The target is a VRR-NUC domain-containing protein from Negativicoccus succinicivorans.

Target sequence: MIDERDVERYLIKECEKRGWLCWKFVSPGRRGVPDRIVIRPGAVAFVEVKRKGGRVSPLQLRRIDELTRRGVAARVVKTKGDIDEMIREWESRDEV

Starting nanobody, numbered sequentially rather than by an antibody scheme: EVQLVESGGGLVQAGGSLRLSCVASGITVEDHALAWYRQPPGNERDWVATIVLDILIYADSVKGRFTVSRDNAKNTLYLQMNSLEPEDTATYYCWDQKSRIWGQGTLVTVSS

All structures and binding outcomes here are computed, and none comes from an experiment.

Round 1 makes the swaps D54E/Q97F, and predicted affinity falls. In CDR2, E54 keeps the salt bridge that D54 makes with target R30. In CDR3, F97 lies against target G42, A43, V44 and V72 but gives up the hydrogen bonds from Q97 to the backbone of V44 and G71. Elsewhere, binder W47 gains contact with target L21, while binder V52 and L53 lose target V72 and E66, respectively. The missing hydrogen bonds are a plausible cost, though the swaps are not tested separately. The starting design remains the baseline.

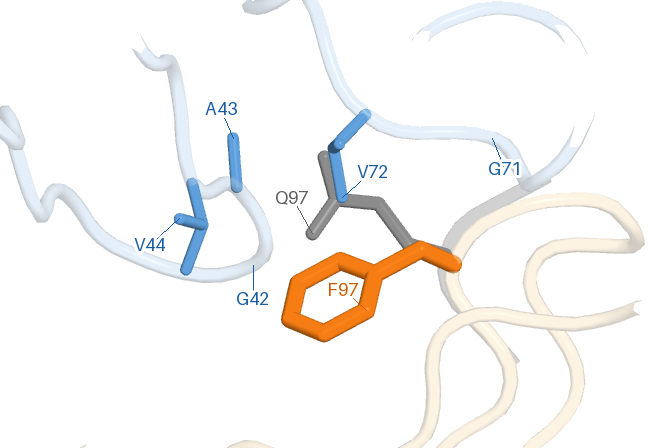
Q97F beside target G42, A43, V44, G71 and V72, with the old side chain gray, the new one orange and target residues blue. Only one of the repeated predictions is pictured each time, with dashes for its possible hydrogen bonds; the text follows the consensus of the predictions, so the two can differ.

Round 2 tries V52T in CDR2. Predicted affinity falls sharply, and no reliable binding pose emerges. In the baseline, V52 nestles against target L67, R70 and V72. Threonine has nearly the same shape but replaces a methyl with a hydroxyl, which probably finds little compensation for lost water in these largely nonpolar surroundings. V52 stays.

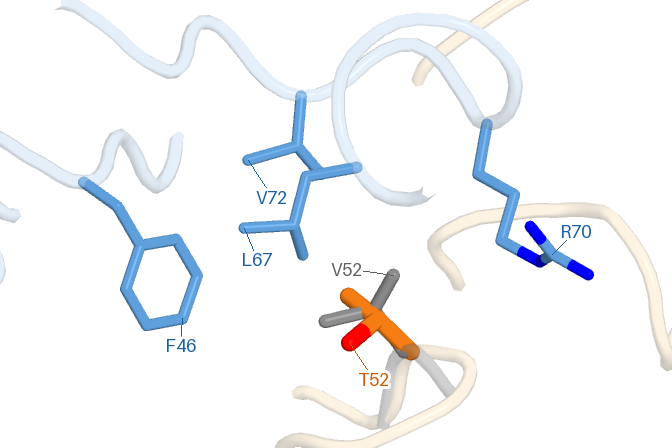
V52T overlaid on the baseline pose, with target F46, L67, R70 and V72.

In round 3, D31W in CDR1 brings a large fall in predicted affinity, leaving the complex without a dependable model. D31 only grazes target R69 and R70, so its direct contacts do little to explain this. Its negative charge may suit those arginines, or the bulky indole may disturb the loop. The swap is dropped.

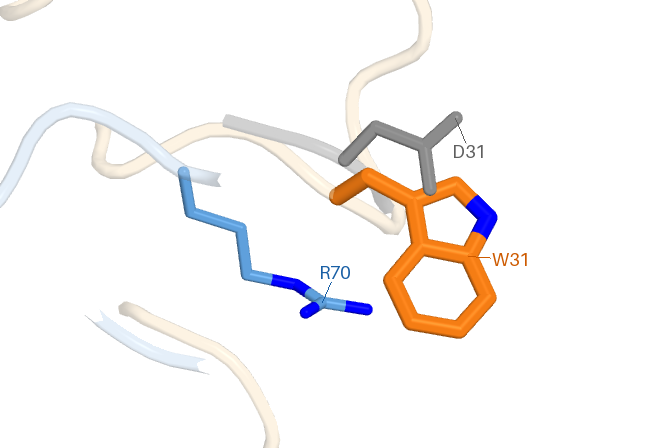
D31W overlaid on the baseline pose, next to target R70.

Round 4 pairs Y58Q/R100K, and predicted affinity rises. Position 58 in CDR2 only brushes target W23, whether as tyrosine or glutamine. In CDR3, K100 keeps the hydrogen bond that R100 makes to the backbone of target R93, without the close approach of like charges. That looks like relief from repulsion, but this round alone cannot say which swap helps. Y58Q/R100K becomes the baseline.

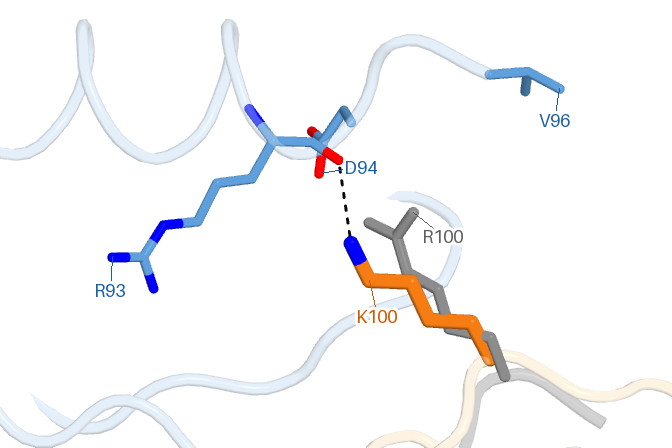
R100K with target R93, D94 and V96.

Round 5 brings D54N/I55L, both in CDR2, and predicted affinity falls steeply, with no convincing pose. Asparagine removes the charge that D54 pairs with target R30. Leucine stays hydrophobic but branches differently from I55, which fits against target F25, V33 and F46. Either change could be responsible, and neither is kept.

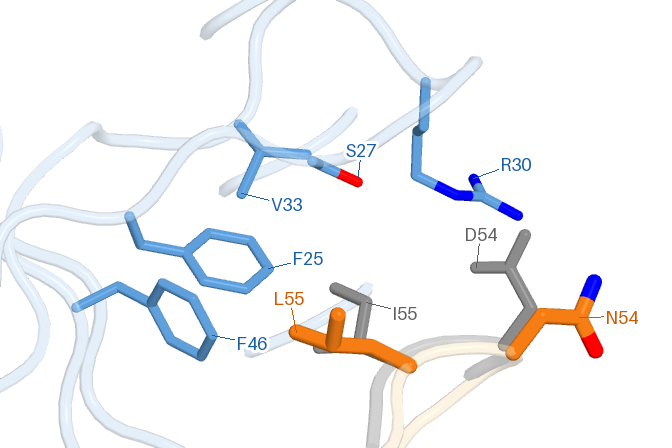
D54N/I55L overlaid on the baseline pose, with target F25, S27, R30, V33 and F46.

Round 6 tests D54T alone. The fall in predicted affinity is large, and the binder's placement becomes uncertain. Threonine can form hydrogen bonds but cannot replace the salt bridge to target R30, which suggests that the charge matters even with I55 intact. The baseline keeps D54.

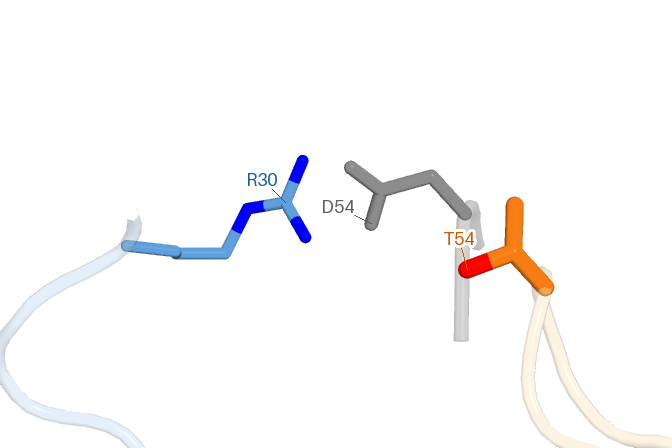
D54T beside target R30.

With Q97E in round 7, predicted affinity falls far below the baseline and no pose is trustworthy. Q97 rests on target A43 and hydrogen-bonds to the backbone of V44 and G71. Glutamate is about the same size, but its side chain cannot donate a hydrogen bond, and it probably brings an unpaired charge up against the target's backbone. Q97 is retained.

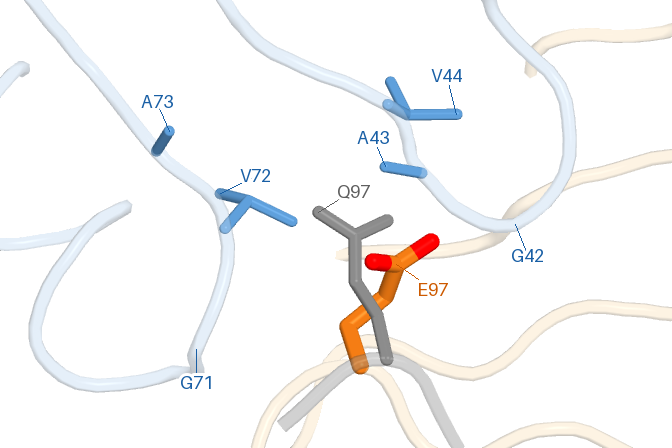
Q97E with target G42, A43, V44, G71, V72 and A73.

Round 8 makes D54S, and predicted affinity falls heavily, with no settled pose. Serine is smaller than threonine and unbranched, so crowding is an unlikely common explanation. What the two share is the loss of the negative charge facing target R30. The baseline stands.

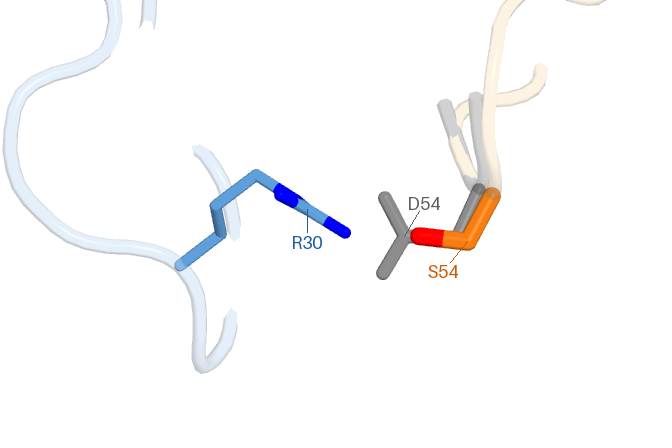
D54S overlaid on the baseline pose, beside target R30.

Round 9 introduces I55S. Predicted affinity falls a long way, and the complex cannot be modelled with confidence. A short, polar serine presumably leaves bare the hydrophobic patch of target F25, V33 and F46 that isoleucine covers. I55 stays.

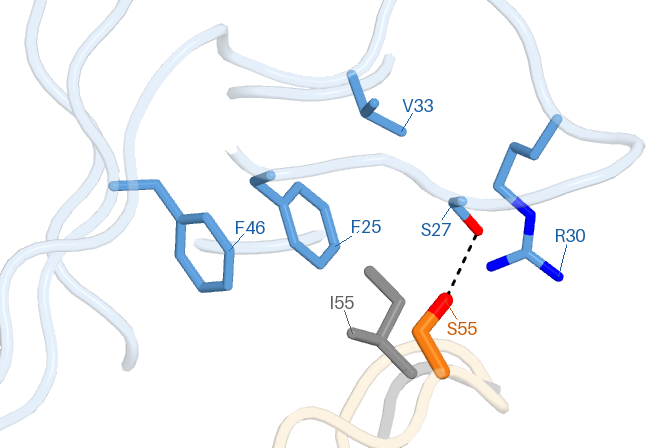
I55S with target F25, S27, R30, V33 and F46.

Round 10 applies K100R, and predicted affinity rises. The contacts do not explain it: the hydrogen bond from K100 to the backbone of target R93 disappears, and the restored arginine again sits near that residue's positive charge. The result does clarify round 4. With Q58 present, arginine is preferred to lysine, so the earlier gain points to Y58Q rather than to relief from repulsion. The baseline now carries Q58 and R100.

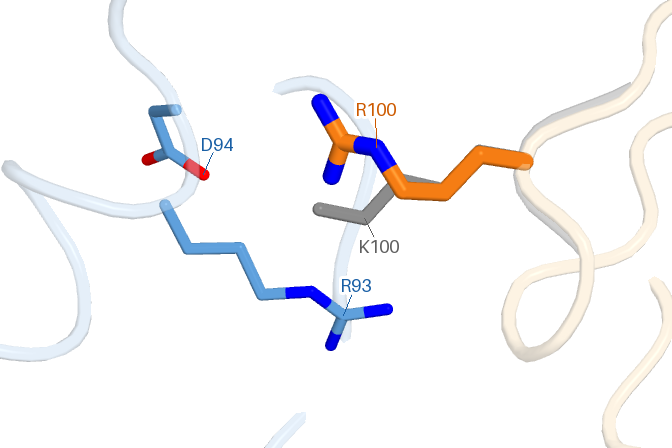
K100R with target R93 and D94.

In round 11, T50D in CDR2 makes predicted affinity fall sharply, and no credible pose remains. T50 leans on target V44. Aspartate lacks threonine's methyl group and would set a charge against that nonpolar side chain, where shedding water is likely to be costly. The swap is discarded.

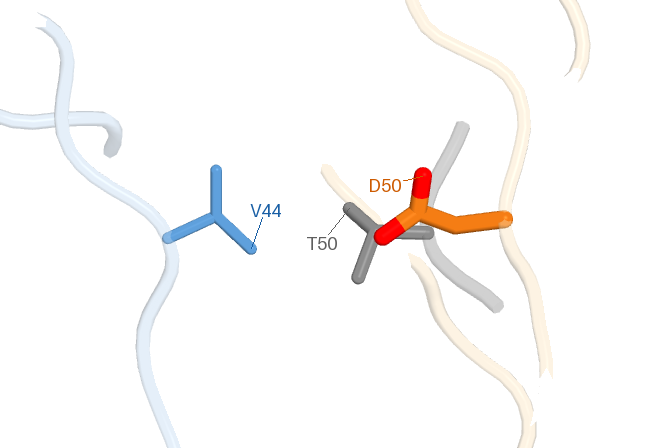
T50D overlaid on the baseline pose, beside target V44.

Round 12 tries Q97V, with a steep fall in predicted affinity and an unresolved binding mode. Valine is shorter than glutamine and has no polar side-chain atoms to reach the backbone of target V44 and G71. Together with the phenylalanine and glutamate variants, this suggests that the site needs the neutral amide and its hydrogen bonds. The baseline is unchanged.

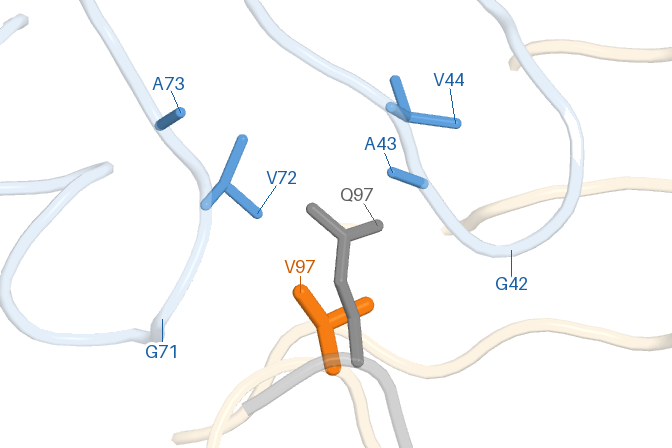
Q97V with target G42, A43, V44, G71, V72 and A73.

Round 13 combines A33P/I55L. Predicted affinity falls markedly, and the binder finds no reliable position. In CDR1, A33 makes a backbone-to-backbone hydrogen bond with target R70, which proline could disrupt because it lacks an amide hydrogen and constrains the chain. Leucine again alters the shape facing target F25, V33 and F46. I55L has only appeared alongside another swap, so its own effect is unknown. Both are left out.

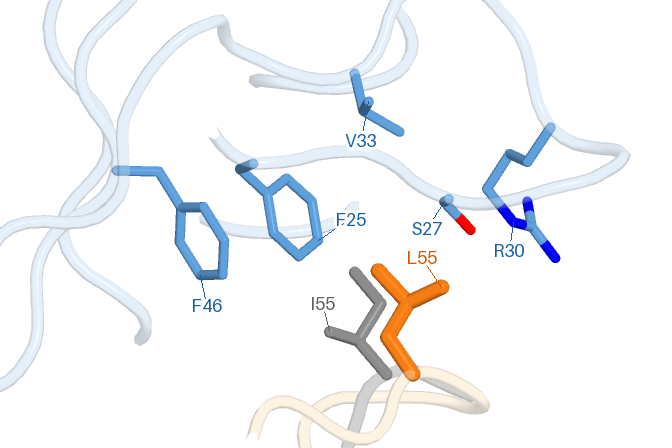
I55L with target F25, S27, R30, V33 and F46.

For L53R/R100N in round 14, the fall in predicted affinity is large, and no pose holds up. L53 in CDR2 lies along target E66, L67 and R70, on a helix. Arginine there might pair with E66, but it also brings positive charge toward target R70 and R30 and gives up leucine's compact hydrophobic shape. N100 shortens and neutralizes the side chain near target R93. The two effects cannot be separated, and neither swap is carried forward.

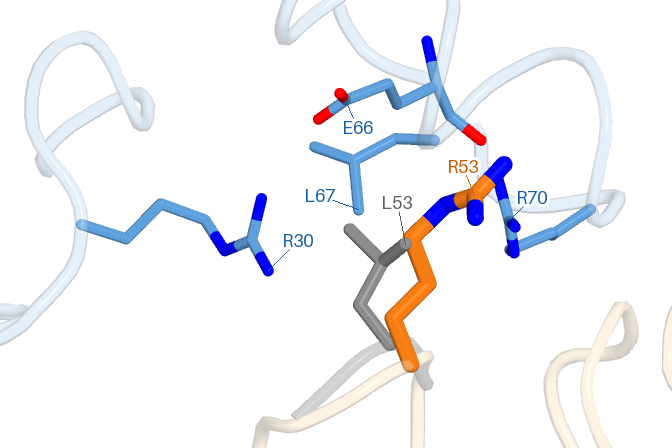
L53R overlaid on the baseline pose, with target R30, E66, L67 and R70.

Round 15 makes V52N, and predicted affinity falls drastically, without a dependable pose. Like threonine, asparagine puts a polar group where valine meets target L67, R70 and V72. Two differently shaped polar residues giving the same result suggests that this spot needs a nonpolar side chain. V52 remains.

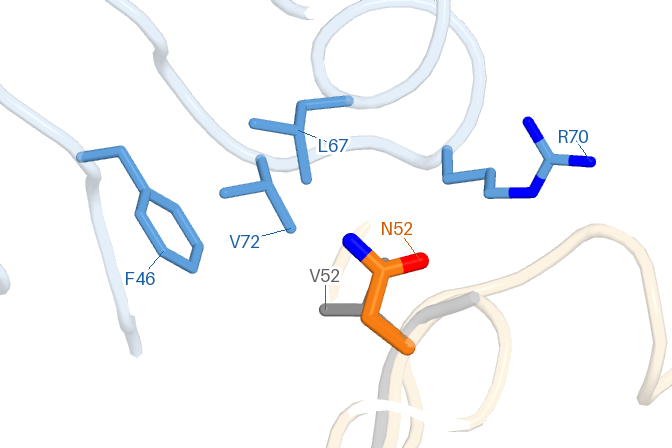
V52N overlaid on the baseline pose, with target F46, L67, R70 and V72.

In round 16, R100W sends predicted affinity into a steep fall and leaves the pose in doubt. Tryptophan removes the like-charge pairing with target R93, yet that brings no net benefit. The known contacts do not account for the preference for arginine, although its reach and charge may suit nearby target D94. The baseline keeps R100.

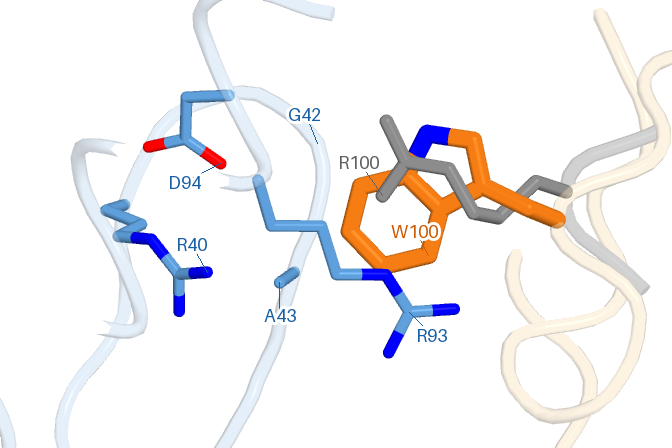
R100W with target R40, G42, A43, R93 and D94.

Round 17 revisits D31W, now with Q58 present. Predicted affinity again falls sharply, and the complex has no reliable model. The light contact of D31 with target R69 and R70 still offers little explanation, but the repeat suggests that a residue at the rim is not necessarily free to change. D31 stays.

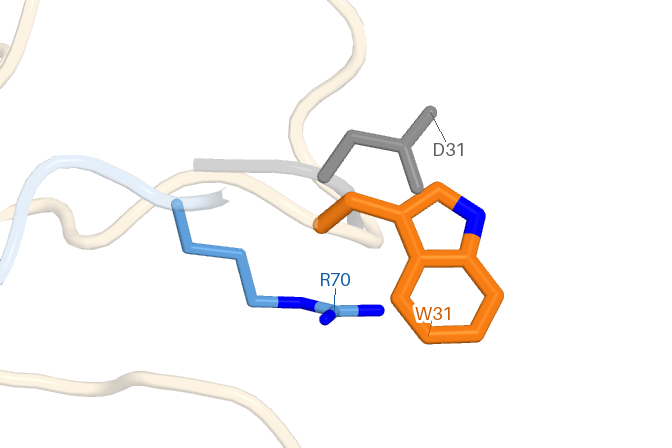
D31W overlaid on the baseline pose, next to target R70.

The best design is the baseline from round 10, which differs from the start only by Y58Q. Its predicted affinity is higher than the starting design's, and its modelled interface is moderately confident. Binder I57 now also reaches target F46, while the contact of binder D60 with target W23 and the hydrogen bond from binder R100 to target R93 are gone. Q58 itself makes so little contact that the reason for its benefit is unclear.

Final sequence: EVQLVESGGGLVQAGGSLRLSCVASGITVEDHALAWYRQPPGNERDWVATIVLDILIQADSVKGRFTVSRDNAKNTLYLQMNSLEPEDTATYYCWDQKSRIWGQGTLVTVSS

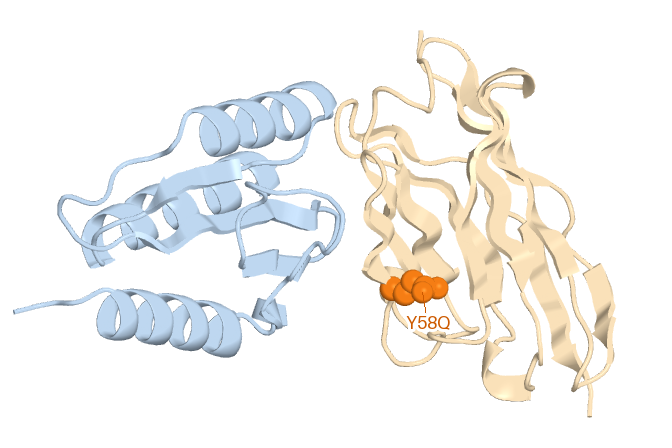
The final complex, with the target pale blue, the binder pale orange and the changed side chain, Q58, as orange spheres.

The predictions favor a binder that covers this target's hydrophobic surface with closely fitting side chains. Binder V52 and L53 sit against the helix bearing target L67 and R70, I55 covers target F25, V33 and F46, and T50 meets target V44. Binder W47 and I57, both untested, lie against target W23 and its neighbors.

Around that surface, the predictions favor specific polar partners: an aspartate at binder position 54 for target R30, and a glutamine at 97 for the backbone of target V44 and G71. The modelled pose also has hydrogen bonds from binder Y37 and W95 to the backbone of target G42, from binder E30 and A33 to target R70, and from binder K98 to the backbone of target R69. Glutamine is preferred to tyrosine at binder position 58, and arginine to lysine or tryptophan at 100, despite the like charge nearby.

On the binder, the predictions argue against polar residues at 52, serine at 55, aspartate at 50, tryptophan at 31, loss of the charge at 54 and loss of the amide at 97. Even swaps that nearly preserve shape, such as V52T and Q97E, carry a large predicted cost when their chemistry changes.